# Substitutions in a minibinder against translation initiation factor IF-3

The target is translation initiation factor IF-3 from an Erysipelotrichaceae bacterium, possibly a single domain of it.

Target sequence: MLYKEDSIINNERPNLRRNNNGDDLVNGDIRFPQVRVIGPNGDQLGIMPRARALQVAETYSLDLVCVAKEANPPVCKILNYGKYRFEMQKKLHDMKKAQKAKEISVKEIQLSPVIGIHDFDTRVKHAQKFLQSGDKVKVTMRFRGRQLSHTEVGLEVVNRFIQAVEEIANVEKQPKLEGKILYCVLASKIKK

Starting minibinder sequence: MSEEQFELLVLFVDYEVEFFKRHGIDEEISVKIAYKIGLEFSNVSEEEQDEIVEEVVKRRKARQ

Every structure, and every gain or loss in binding described here, is a computed estimate rather than a measurement.

## The two binder helices

The first mutant, F19D, is predicted to bind far worse than its parent, the starting design. Phe19, in the binder's helix 1, rests against Met88 and Leu92 on a target helix; with aspartate, the binder cannot be placed reliably. A short, charged side chain is probably a poor cover for this hydrophobic surface, and Phe19 stays.

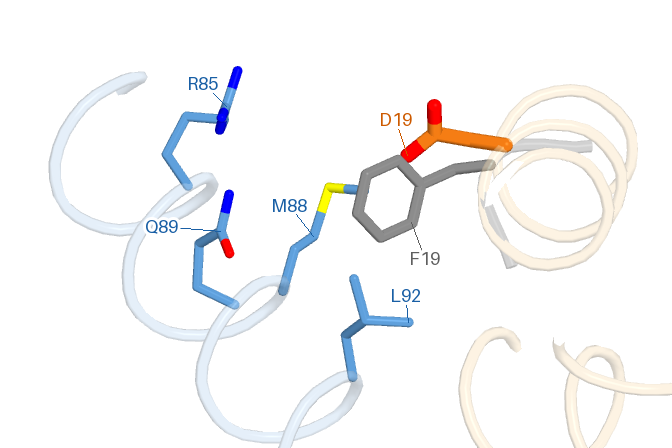
F19D beside target Arg85, Met88, Gln89 and Leu92, with the old side chain in gray, the new one in orange and target residues in blue. These views use one predicted model apiece and draw its polar contacts as dashes; the discussion ignores those that don't recur across predictions.

Y15V, one turn earlier in helix 1, is predicted to boost binding. Tyr15 hydrogen-bonds to target Asp24 and lies against Val67, whereas valine only grazes Val67. Binder Leu8 and Leu11 also lose contacts, but His23, Gly24 and Phe41 gain them with target Lys96, Gln99 and Glu87, respectively. The benefit may therefore come from a small resettling along the target helix. This mutant becomes the parent.

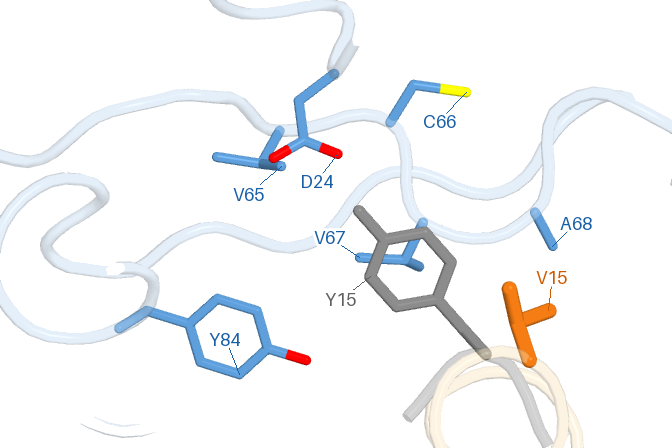
Y15V with target Asp24, Val65, Cys66, Val67, Ala68 and Tyr84.

With I33M, in helix 2, the binder is predicted to bind worse. Ile33 meets target Lys91 and Met95, but methionine keeps only Met95. The binder shifts, gaining a salt bridge from Glu4 to target Arg36 while Phe12 loses target Lys77 and Leu79. Branched isoleucine may brace this arrangement better than flexible methionine, and it is retained.

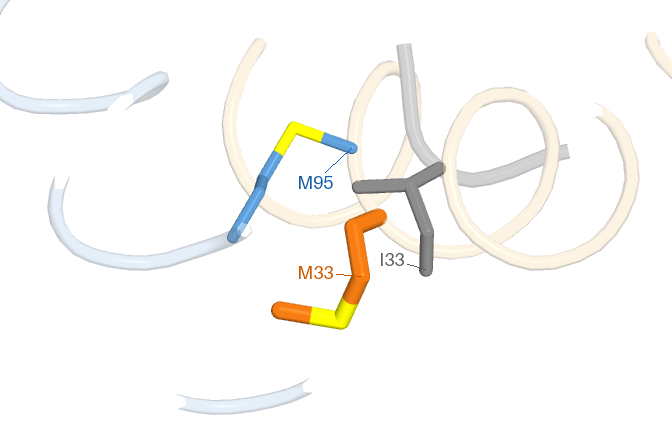
I33M near target Met95, with the old binder laid onto the new pose.

L11K+S42G is predicted to diminish binding sharply. In the parent, Leu11 of helix 1 only brushes target Ala68, and Ser42 of helix 2 skims Pro40, Asn41, Gly42 and Lys77. The mutant has no dependable binding mode, which the loss of such light contacts does not explain. Lysine could bring charge too near a nonpolar surface, or glycine could loosen the helix end; neither is tested alone, and neither is kept.

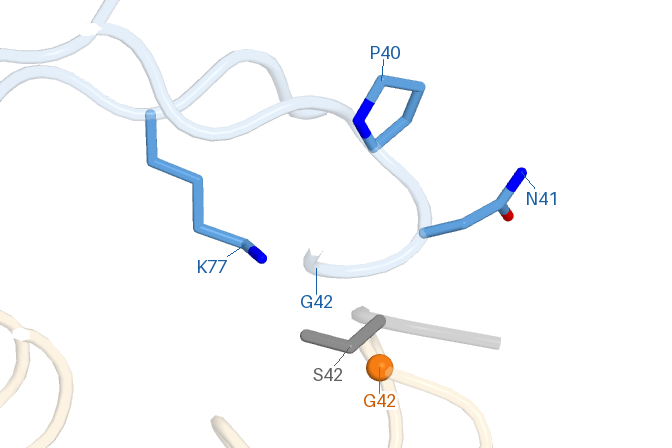
S42G with target Pro40, Asn41, Gly42 and Lys77.

## The aromatic face and its margins

The F12V mutant is predicted to bind much worse. From helix 1, Phe12 reaches Val67, Lys77 and Leu79 on the target's strands and Tyr84 on its helix. With valine, no convincing complex forms in the model. Valine is hydrophobic too, but probably too short to span this junction, so the parent keeps its ring.

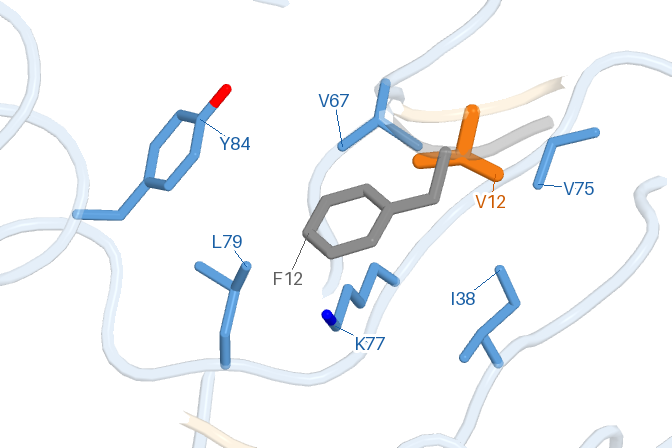
F12V among target Ile38, Val67, Val75, Lys77, Leu79 and Tyr84.

A large drop in binding is predicted for F20Y, late in helix 1. Phe20 nestles against target Met88, Lys91 and Leu92, and the tyrosine mutant cannot be positioned with confidence. The added hydroxyl may lack room or a hydrogen-bond partner in this largely nonpolar setting. Phe20 remains.

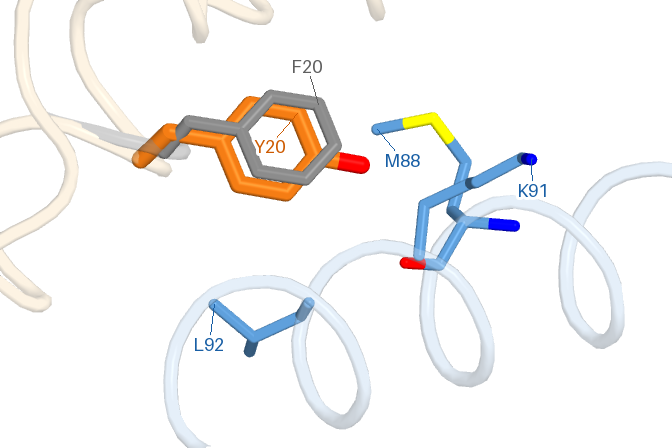
F20Y with target Met88, Lys91 and Leu92, the mutant laid onto the parent's pose.

F41N, near the end of helix 2, is predicted to diminish binding greatly. Phe41 lies across target Lys83, Tyr84 and Glu87, and makes a backbone hydrogen bond to Lys77. Asparagine leaves the binder's placement uncertain. Although these neighbours have polar tips, their carbon chains and ring offer nonpolar surface that a small amide presumably cannot cover. The parent is unchanged.

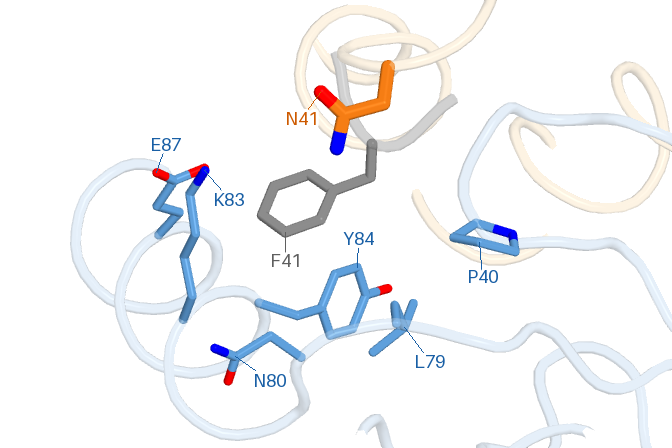
F41N with target Pro40, Leu79, Asn80, Lys83, Tyr84 and Glu87.

Back in helix 1, F20L is also predicted to bind far worse and is set aside. Leucine preserves hydrophobic character where Phe20 meets target Met88, Lys91 and Leu92, yet it yields no reliable complex. Together with F20Y, this suggests that the site needs the size and flat shape of an unsubstituted ring.

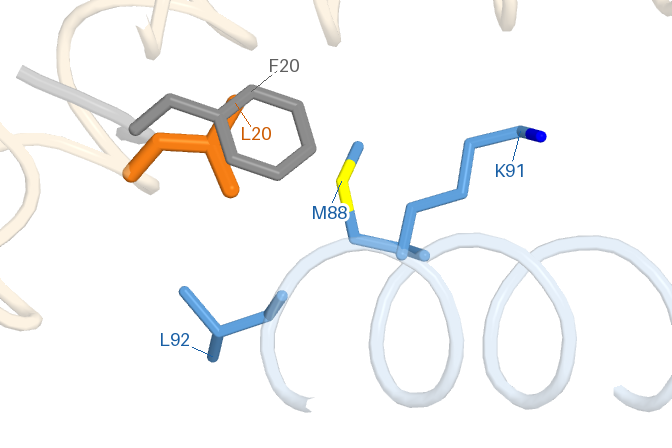
F20L beside target Met88, Lys91 and Leu92.

For L8M+I25T, the prediction is much worse binding. Leu8, early in helix 1, contacts target Ile38 and Gln44, while Ile25, in the loop between the helices, contacts Leu92 and Met95. The mutant has no well-defined position on the target. Methionine changes the shape of one hydrophobic contact and threonine adds polarity to the other, but their effects cannot be separated. Both are dropped.

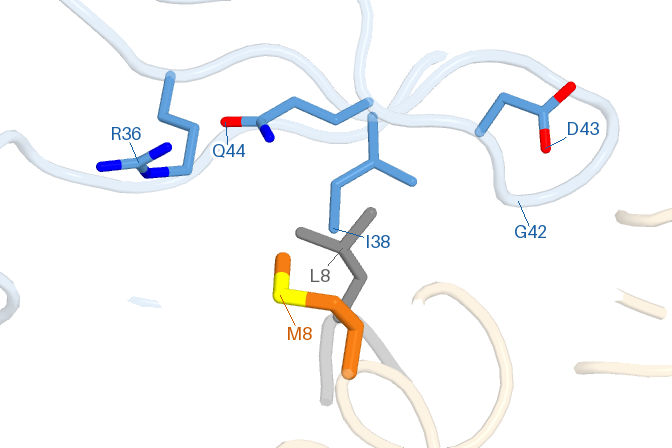
L8M with target Arg36, Ile38, Gly42, Asp43 and Gln44, the mutant laid onto the parent's pose.

F41Y is predicted to diminish binding severely. Tyrosine retains the ring that Phe41 sets against target Lys83, Tyr84 and Glu87, but the model can no longer seat the binder convincingly. As at position 20, the fit may be too close to admit a hydroxyl, and phenylalanine is kept.

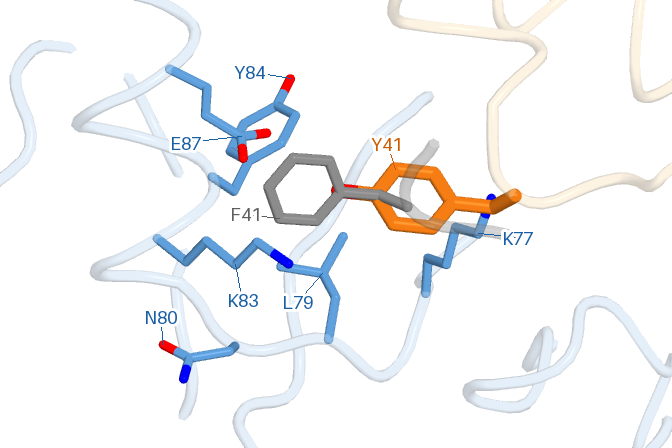
F41Y with target Lys77, Leu79, Asn80, Lys83, Tyr84 and Glu87.

Arginine at the same position, F41R, is predicted to bind far worse as well. The binder shifts, and Arg41 gives up the contacts of Phe41 to sit near the like charge of target Lys91. Binder Phe12 also loses target Leu79 and Tyr84. All three replacements add polarity, which suggests that a wholly nonpolar ring suits this site. Phe41 is carried forward.

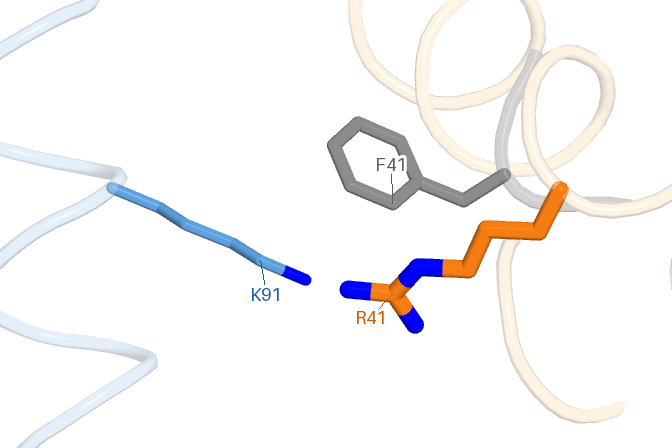
F41R near target Lys91, with the old binder laid onto the new pose.

## The loop and the middle of helix 1

I25G is predicted to bind better, and it becomes the parent. Where the loop's Ile25 leans on target Leu92 and Met95, glycine makes only glancing contact with Met95 and Gln99. Binder Phe20 now reaches Met95, although Phe12 loses target Leu79. Glycine may ease the turn or make room for the ring. Lost isoleucine contacts alone are thus unlikely to explain the earlier L8M+I25T result.

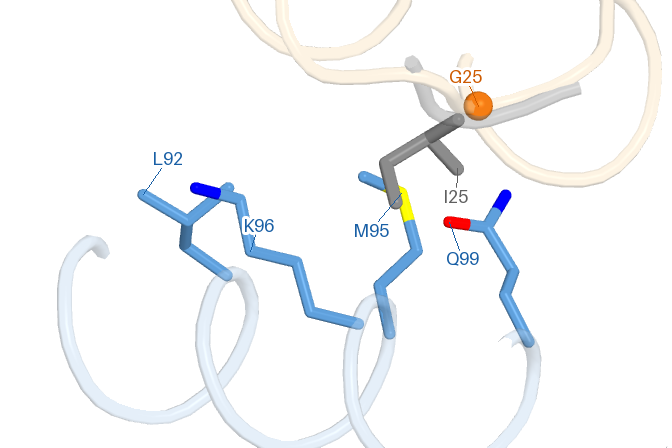
I25G with target Leu92, Met95, Lys96 and Gln99.

The helix 1 pair V15Y+E16N is predicted to boost binding. Val15, which in this parent touches target Ala68, reverts to a tyrosine that hydrogen-bonds to Asp24 and covers Val67. Asn16 keeps the hydrogen bond of Glu16 to target Tyr84 and its contact with Met88, while shedding the charge and the packing against Tyr84. Binder Gln5 switches its hydrogen bond from target Asp43 to the backbone of Gly42.

Neither substitution can be credited alone. Since removing Tyr15 was favourable earlier, its value may depend on its surroundings. Both substitutions pass into the new parent.

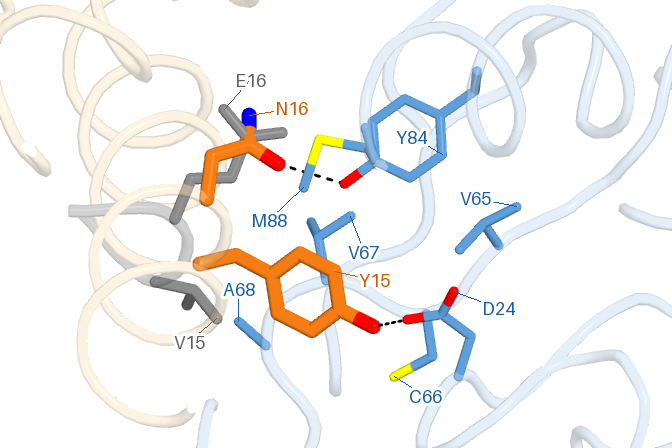
V15Y+E16N with target Asp24, Val65, Cys66, Val67, Ala68, Tyr84 and Met88.

N16D is predicted to bind far worse, so Asn16 stays. Aspartate preserves both the hydrogen bond to target Tyr84 and the contact with Met88, so the local contacts do not explain the drop. Further away, binder Gln5 loses target Gly42, and Arg22 loses its salt bridge to target Asp23. A charge held close to the backbone may be harder to accommodate here than on the longer glutamate of earlier parents.

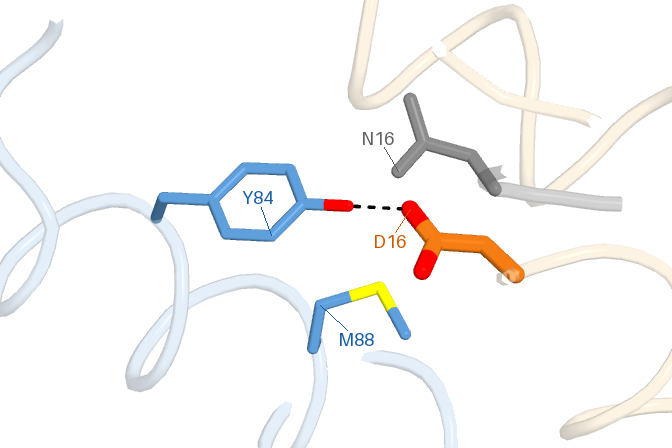
N16D beside target Tyr84 and Met88.

## The flanks of the interface

E28Q+K36Q, both in helix 2, is predicted to diminish binding heavily. In the parent, Glu28 forms a salt bridge with target Lys102, and Lys36 is barely within reach of Lys91. The mutant docks differently: Gln28 grazes target Tyr3 and Asp6, while Gln36 meets Val67 and Lys69 and hydrogen-bonds to Glu70. The charges may help orient the binder, though their separate roles are unresolved. The parent keeps both.

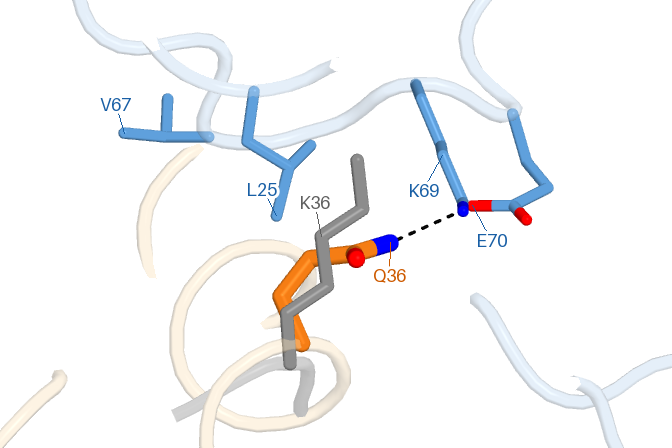
K36Q with target Leu25, Val67, Lys69 and Glu70, the old binder laid onto the new pose.

At opposite ends of helix 1, E4L+H23L is predicted to bind much worse. Leu4 keeps the contact of Glu4 with target Gln44 and adds Arg36, while Leu23 trades the contact of His23 with target Leu92 for Met88 and Gln89. The binder shifts, and Phe12 parts from target Tyr84. Extra hydrophobic surface, at either end or both, may draw the helix out of register. Neither substitution is adopted.

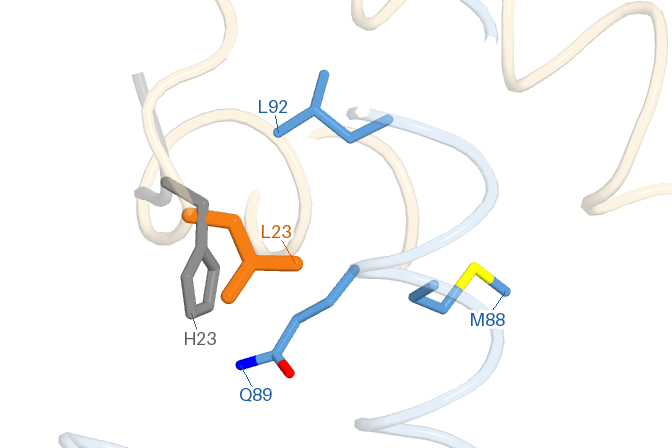
H23L with target Met88, Gln89 and Leu92, the old binder laid onto the new pose.

F19N+D26K is predicted to diminish binding by a wide margin and is not kept. In helix 1, Asn19 retains the contact of Phe19 with target Met88 but loses Leu92. In the loop, Lys26 forfeits the salt bridge of Asp26 to target Lys102 and only skims Gln99; binder Glu28 loses its bridge to Lys102 too. Both reduced hydrophobic cover, as with F19D, and the reversed charge could contribute.

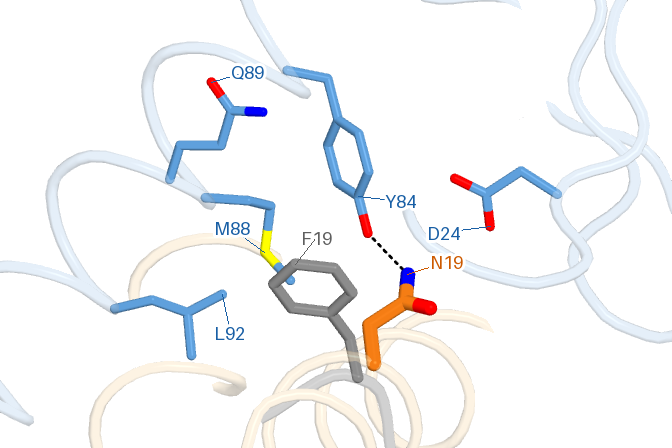
F19N with target Asp24, Tyr84, Met88, Gln89 and Leu92.

## What the target wants from a binder

The best design differs from the start by E16N+I25G, with Tyr15 restored. It is predicted to bind far better than the starting design, through a confidently modelled interface.

Final sequence: MSEEQFELLVLFVDYNVEFFKRHGGDEEISVKIAYKIGLEFSNVSEEEQDEIVEEVVKRRKARQ

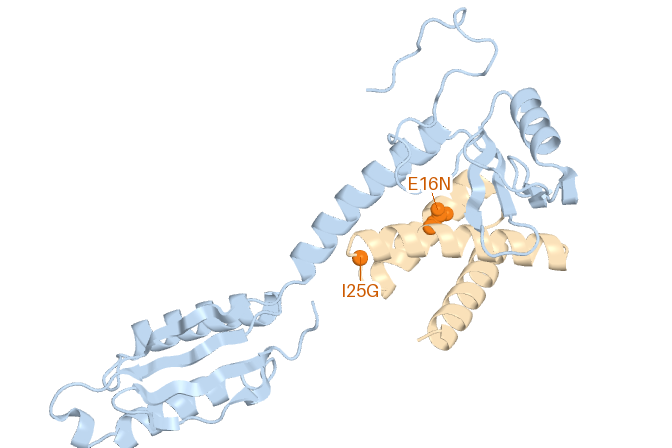
The whole final complex, with the target in pale blue, the binder in pale orange and the side chains that differ from the start as orange spheres.

The predictions favor a core of binder phenylalanines: Phe12 between the target's strands and Tyr84, Phe19 and Phe20 over Met88 and Leu92, and Phe41 against Leu79, Lys83, Tyr84 and Glu87. Binder Leu8 extends this nonpolar face to target Ile38 and Val75, and branched Ile33 extends it to Lys91 and Met95.

Around that core, they favor glycine at binder position 25 and neutral Asn16 hydrogen-bonded to target Tyr84, in combination with Tyr15, although position 15 also accepts valine alongside Glu16. Acidic residues at binder positions 26 and 28 complement target Lys102, but the evidence for them comes only from paired substitutions.

The predictions argue against shrinking the core rings or making them more polar, even by a hydroxyl at position 20 or 41. They also disfavor aspartate at 16, methionine at 33, and leucines placed together at 4 and 23.